Q: The target is a DUF2240 family protein from the Asgard group: MILAHLFRKRGREVNIEDAVRFLSFQCRYGRPTEVRRMLTLALNHEMISREGDHIRAEFLYHQQYLAPDMATTMRVQVSNSVEPMS

The starting minibinder is: SRADMEELERKLERLAADVGTEPAREHLATYKRSRRLAADPSLPEEERRAHRRRIFQAMIAIVAEAQRAGLSRAEIHRRLGEPAILVLGIPPPQ

In silico complex, binder last:
């Protein structure tokens, strides 16, 4: 769970540019533009909230795991119709 | 985003029906109830925030039931569309 990984490492409130850098380059979930679209998607589904240059987790990120699944990896791929978070 | 949320709910309904277990049906009912309560302006913000947390937990629980029923992450992603990446995404191998 991408956002749970972010918030476990960085805390409940994270600077947007720091989140993009962490998820894109350190974790390699996807290219920066795709990660920014994923953040907008999360905002639209109310998993996160935004105030200024920061995002805040609106879910419990310490307790929400799926069972480990080593058979499949998925990159962040979001429709171009979803505006990248900036 | 109301249309996006309604579409996701319909996809979750189909997924839960395909899984066909009582836990999947119960989690779907929780998802629907929590969406309604989170949007209720008569409720205090802290209570609405708690219901938003339950929405995400219920979606994860439905996905977990689908995995138990033998659906792959890729198959669940195809059924739910783009919002599934918020739950299923893991780093690709480089």
């Amino acid at each position: 769970m991408i956002l749970a990984h972010l918030f476990r490492k960085r805390g409940r409130e994270v600077n947007i540019e720091d989140a993009v850098r962490f998820l894109s380059f350190q974790c390699r979930y996807g290219r920066p533009t795709e990660v920014r679209r994923m953040l907008t998607l999360a905002l639209n589904h109310e998993m996160i909230s935004r105030e200024g240059d920061h995002i805040r987790a609106e879910f419990l990120y310490h307790q929400q795991y799926l069972a480990p699944d080593m058979a499949t990896t998925m990159r962040v791929q979001v429709s171009n119709s979803v505006e990248p978070m900036s | 985003s109301r249309a996006d949320m309604e579409e996701l709910e319909r996809k979750l309904e189909r997924l839960a029906a395909d899984v066909g277990t009582e836990p999947a049906r119960e989690h779907l009912a929780t998802y629907k109830r929590s969406r309604r309560l989170a949007a209720d302006p008569s409720l205090p913000e802290e209570e609405r925030r708690a219901h938003r947390r339950r929405i995400f937990q219920a979606m994860i629980a439905i996905v977990a039931e689908a995995q138990r029923a033998g659906l792959s992450r890729a198959e669940i992603h195809r059924r739910l569309g783009e919002p599934a990446i918020l739950v299923l995404g893991i780093p690709p191998p480089q």

What does the site look like?

A: It combines nonpolar target residues, including Leu41, Met47, Phe59 and Met74, with polar ones such as His45, Glu46 and Glu58. Every structure and outcome here is computed, and none is measured.

Q: Each candidate is compared with its parent, the best design so far. What is the expected effect of the binder mutation D4T?

A: Binding is expected to stay about the same. In helix 1, aspartate and threonine both merely graze the target's His45, so the charge seems to matter little. The parent stays.

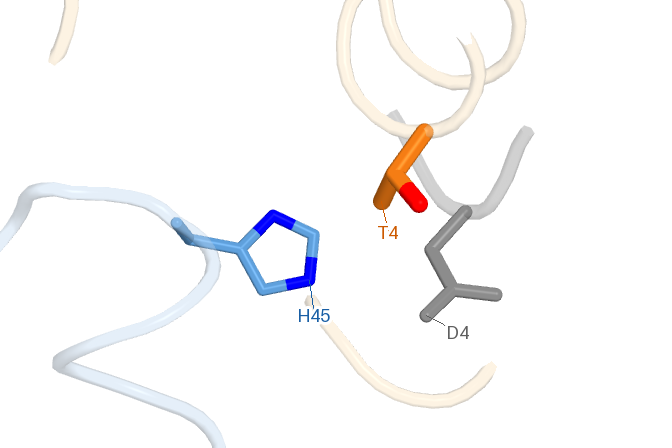
D4T beside target His45, with the old side chain gray, the new one orange and target residues blue. Here and below, any dashes link polar atoms that lie close in one sampled model; the description keeps to bonds found in a majority of the models.

Q: Is complex formation favored or disfavored by I90P?

A: Favored, in the prediction. The binder's loop residue Ile90 only brushes target Met74, whereas proline rests against Met74, Arg75 and Val76. Its ring may hold the loop in a shape that fits this stretch. This candidate becomes the parent.

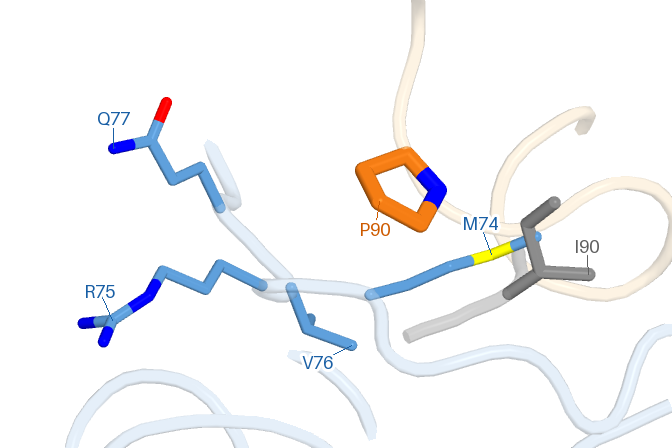
I90P with target Met74, Arg75, Val76 and Gln77, the old binder laid onto the new pose.

Q: Does P83L damage the interface?

A: Yes, predicted binding suffers. Pro83 in binder helix 5 sits against target His45, and with leucine the binder cannot be placed reliably. The compact ring may suit that spot, but there are no trustworthy new contacts to compare.

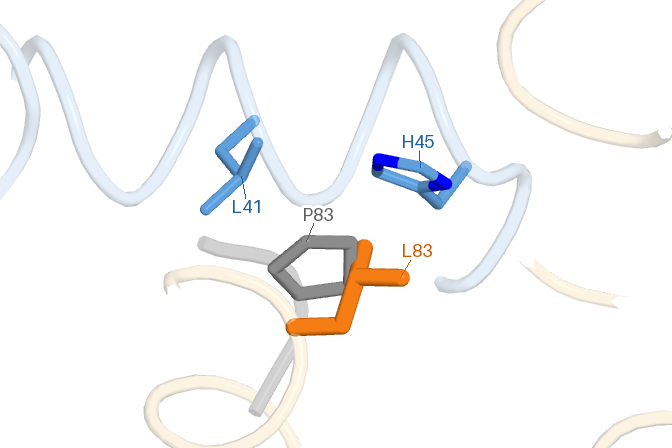
P83L with target Leu41 and His45.

Q: Is V87N a gain-of-affinity mutation?

A: No, it sharply reduces predicted affinity. Val87 in helix 5 has only glancing contact with target Met1, yet asparagine leaves no dependable model of the complex. That contact hardly explains the loss; a polar group may unsettle the binder's local packing.

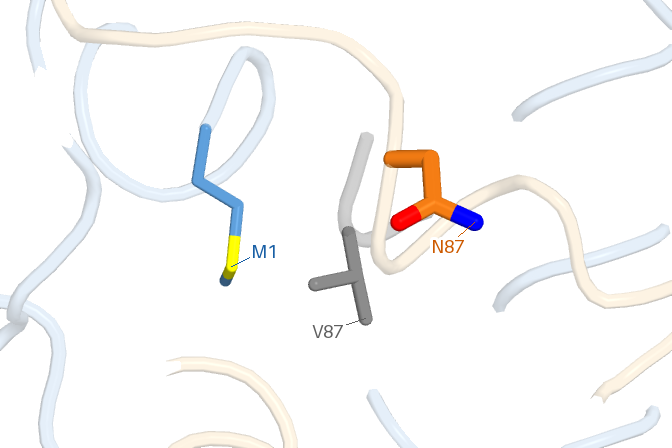
V87N with target Met1.

Q: What should F56N do to binding?

A: It is expected to enhance binding greatly. Phe56 in binder helix 3 lies against target Met1, Met47 and Phe59. Asparagine keeps the latter two and adds hydrogen bonds to the backbone of target Glu46 and Glu58. Its small amide appears to satisfy polar groups that a phenyl ring cannot. Asn56 is carried forward.

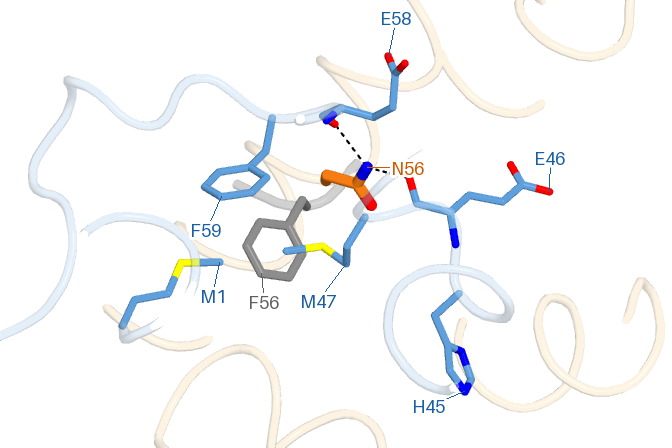
F56N with target Met1, Glu46, Met47, Glu58 and Phe59.

Q: Does A64K favor or disfavor the complex?

A: The model disfavors it. Ala64 in helix 3 nestles against target Tyr65 and Leu66, while lysine finds no lasting partner, and neighboring binder residues lose contacts with that pair. A long, charged chain probably fits poorly there.

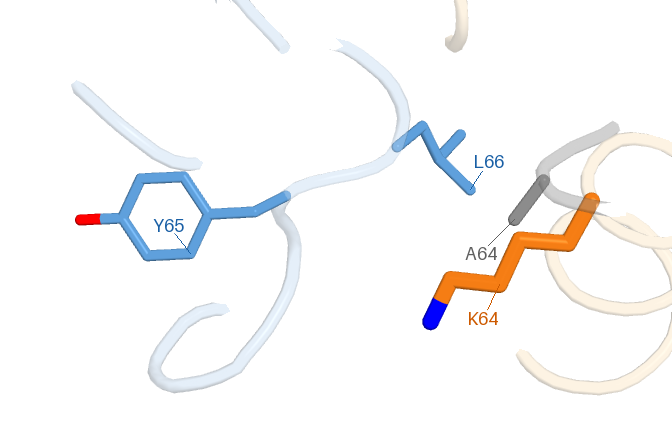
A64K with target Tyr65 and Leu66.

Q: Is the interface harmed by R49Y?

A: Yes, binding is predicted to suffer. The binder's Arg49, in helix 3, forms a salt bridge with target Glu58 and a hydrogen bond with target Ser49. Tyrosine loses both, which apparently outweighs any relief of repulsion from the target's nearby Arg56.

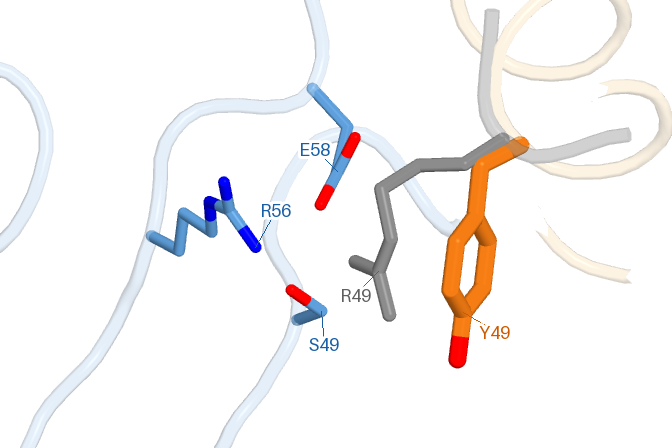
R49Y with target Ser49, Arg56 and Glu58.

Q: Does A64L raise affinity?

A: No, computed affinity falls. Leucine fails to keep alanine's contacts with target Tyr65 and Leu66. Since both a charged and a nonpolar replacement lose ground, size is the likelier problem.

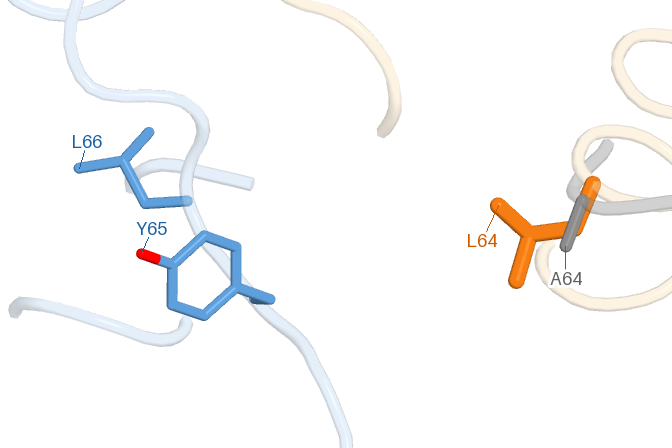
A64L with target Tyr65 and Leu66.

Q: What effect is expected from P90V?

A: It is expected to diminish binding. In this parent, Pro90 touches target Met74 and Val76. Valine gives up Met74, contacts Arg75, Val76 and Gln77, and makes a backbone-to-backbone hydrogen bond with Arg75. However, helix 3 loses contacts with target Phe59 and Leu66. Those losses, or a looser loop, may outweigh the new bond.

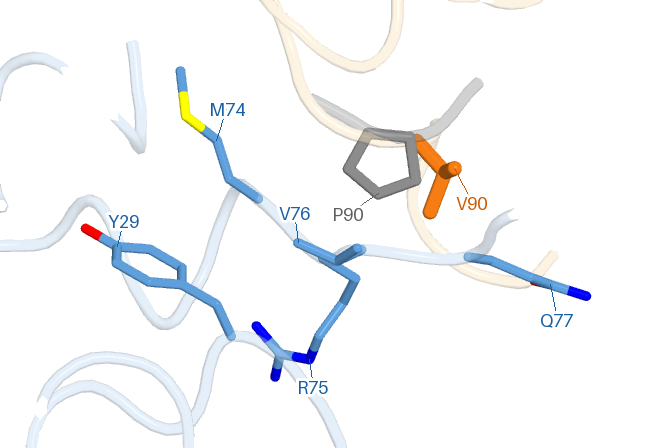
P90V with target Tyr29, Met74, Arg75, Val76 and Gln77.

Q: Is complex formation helped or hindered by E82I?

A: Strongly hindered, the prediction says. Glu82 in helix 5 leans on target Leu41 and hydrogen-bonds to the backbone of target Ser79. Isoleucine retains Leu41, but its side chain cannot accept a hydrogen bond, which suggests that this polar anchor matters.

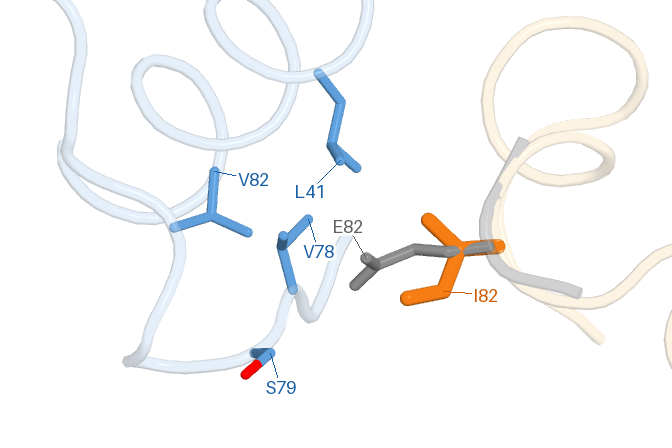
E82I with target Leu41, Val78, Ser79 and Val82.

Q: Does N56K hurt the interface?

A: Yes, modelled binding suffers badly. Lysine keeps the contact with target Met47 and the hydrogen bond to Glu46's backbone, even adding a salt bridge to Glu46. It loses the bond to target Glu58 and the contact with Phe59. Like phenylalanine, it seems unable to link the two backbone segments, whereas an amide can both donate and accept hydrogen bonds.

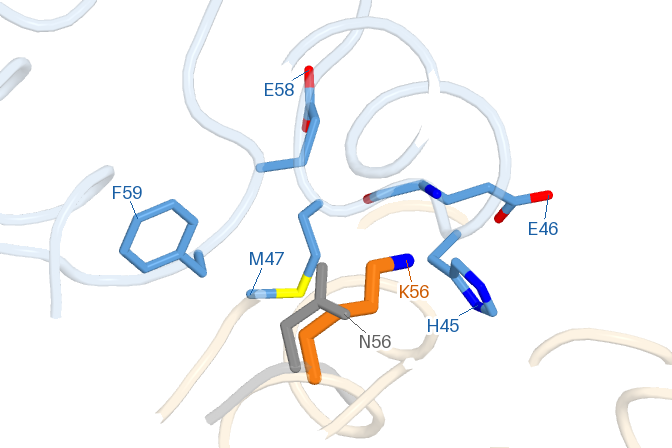
N56K with target Glu46, Met47, Glu58 and Phe59.

Q: Is affinity gained with Q67R?

A: No, predicted affinity drops. The binder's Gln67, in helix 3, hydrogen-bonds to the backbone of target Ala67. Arginine lies against target Leu66 instead, apparently a poor exchange for that bond, and other helix 3 contacts disappear.

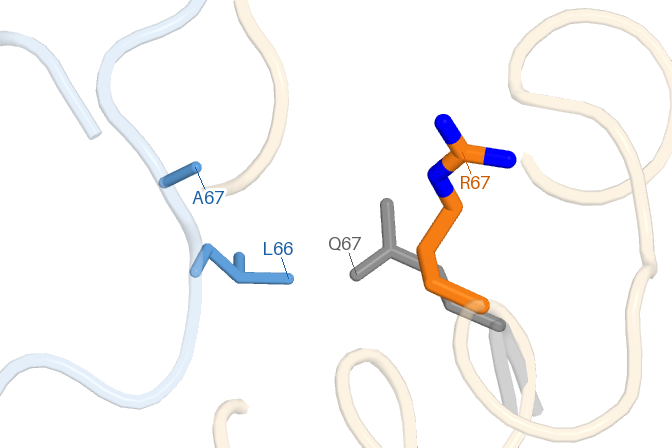
Q67R with target Leu66 and Ala67.

Q: How is L88A expected to affect binding?

A: No real effect is expected. Leu88 in helix 5 only skims target Leu66, and alanine makes no consistent contact. Elsewhere, helix 5 gains contacts while helix 3 loses some, perhaps evening out. The parent keeps leucine.

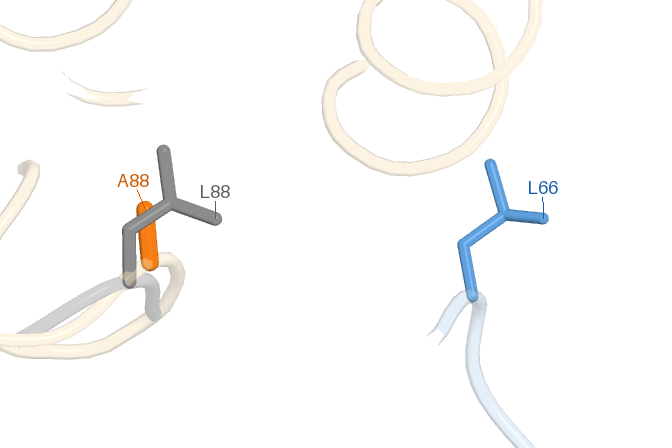
L88A with target Leu66.

Q: Is the complex favored or disfavored by V87P?

A: Heavily disfavored in the model. Val87 now rests on target Leu66, and with proline no reliable bound arrangement emerges. Proline lacks the backbone NH used in helical hydrogen bonding, so it may distort helix 5. Together with V87N, this suggests a need for both nonpolar packing and a regular backbone.

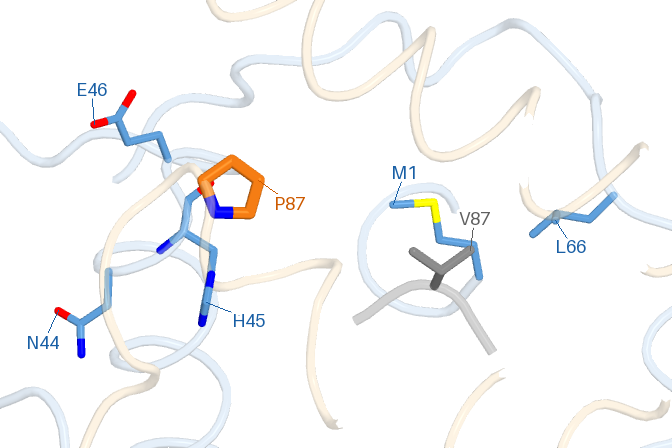
V87P laid onto the parent's pose, with target Met1, Asn44, His45, Glu46 and Leu66.

Q: Does I55M damage the interface?

A: No, it is predicted to benefit binding. Ile55 in helix 3 has no persistent target contact, and methionine only just reaches target Glu46. Meanwhile, binder Asp4 and Leu8 gain contacts with target His45, and binder Met5 with Glu46, although Ala64 leaves target Tyr65 and Leu66. The benefit may be indirect, as methionine's own contact explains little. This candidate becomes the parent.

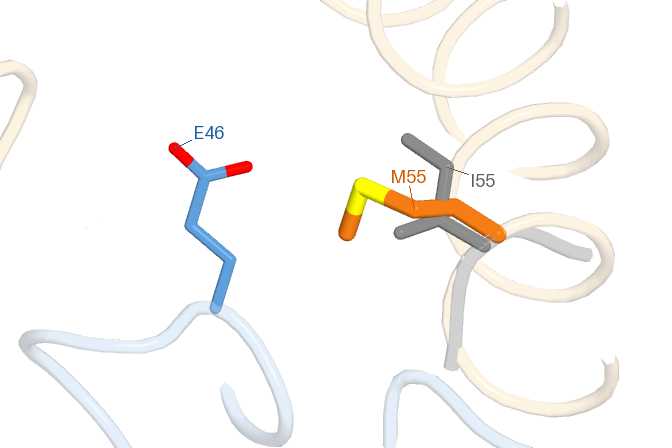
I55M with target Glu46.

Q: Is Q57R a gain-of-affinity mutation?

A: No, computed affinity is essentially unchanged. Gln57 in helix 3 touches target Leu60 and hydrogen-bonds to its backbone. Arginine lies against target Tyr65 instead, seemingly an even trade. Gln57 stays.

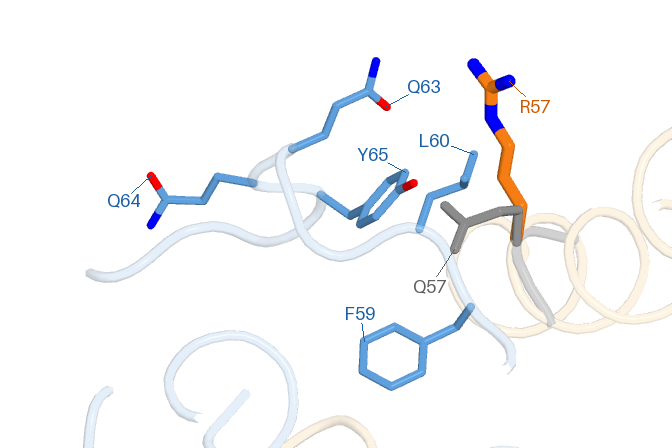
Q57R with target Phe59, Leu60, Gln63, Gln64 and Tyr65.

Q: Which candidate is best overall?

A: The one carrying I90P, F56N and I55M, which has a confidently modelled interface and is predicted to bind far better than the start: SRADMEELERKLERLAADVGTEPAREHLATYKRSRRLAADPSLPEEERRAHRRRMNQAMIAIVAEAQRAGLSRAEIHRRLGEPAILVLGPPPPQ

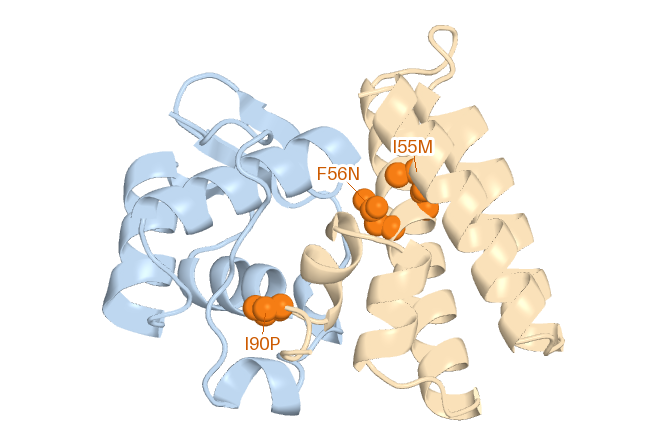
The whole final complex, target pale blue and binder pale orange, with the side chains changed by I90P, F56N and I55M as orange spheres.

Q: What does this target want from a binder?

A: The predictions favor polar side chains that reach the target's backbone, above all binder Asn56 to Glu46 and Glu58, and binder Glu82 to Ser79. They also favor glutamine at binder position 67, and Arg49 opposite target Glu58. Around these anchors, they prefer compact nonpolar binder residues: Pro83 against target His45, Pro90 along target Met74 to Val76, valine at 87 and alanine at 64. Methionine is preferred at 55, perhaps indirectly, while positions 4, 57 and 88 tolerate the mutations tried.

They disfavor bulk at 64, asparagine or proline at 87, replacing the prolines at 83 and 90 with the branched residues tried, and giving up the backbone hydrogen bonds from 56 or 82. At 56, even a new salt bridge is not predicted to make up the loss.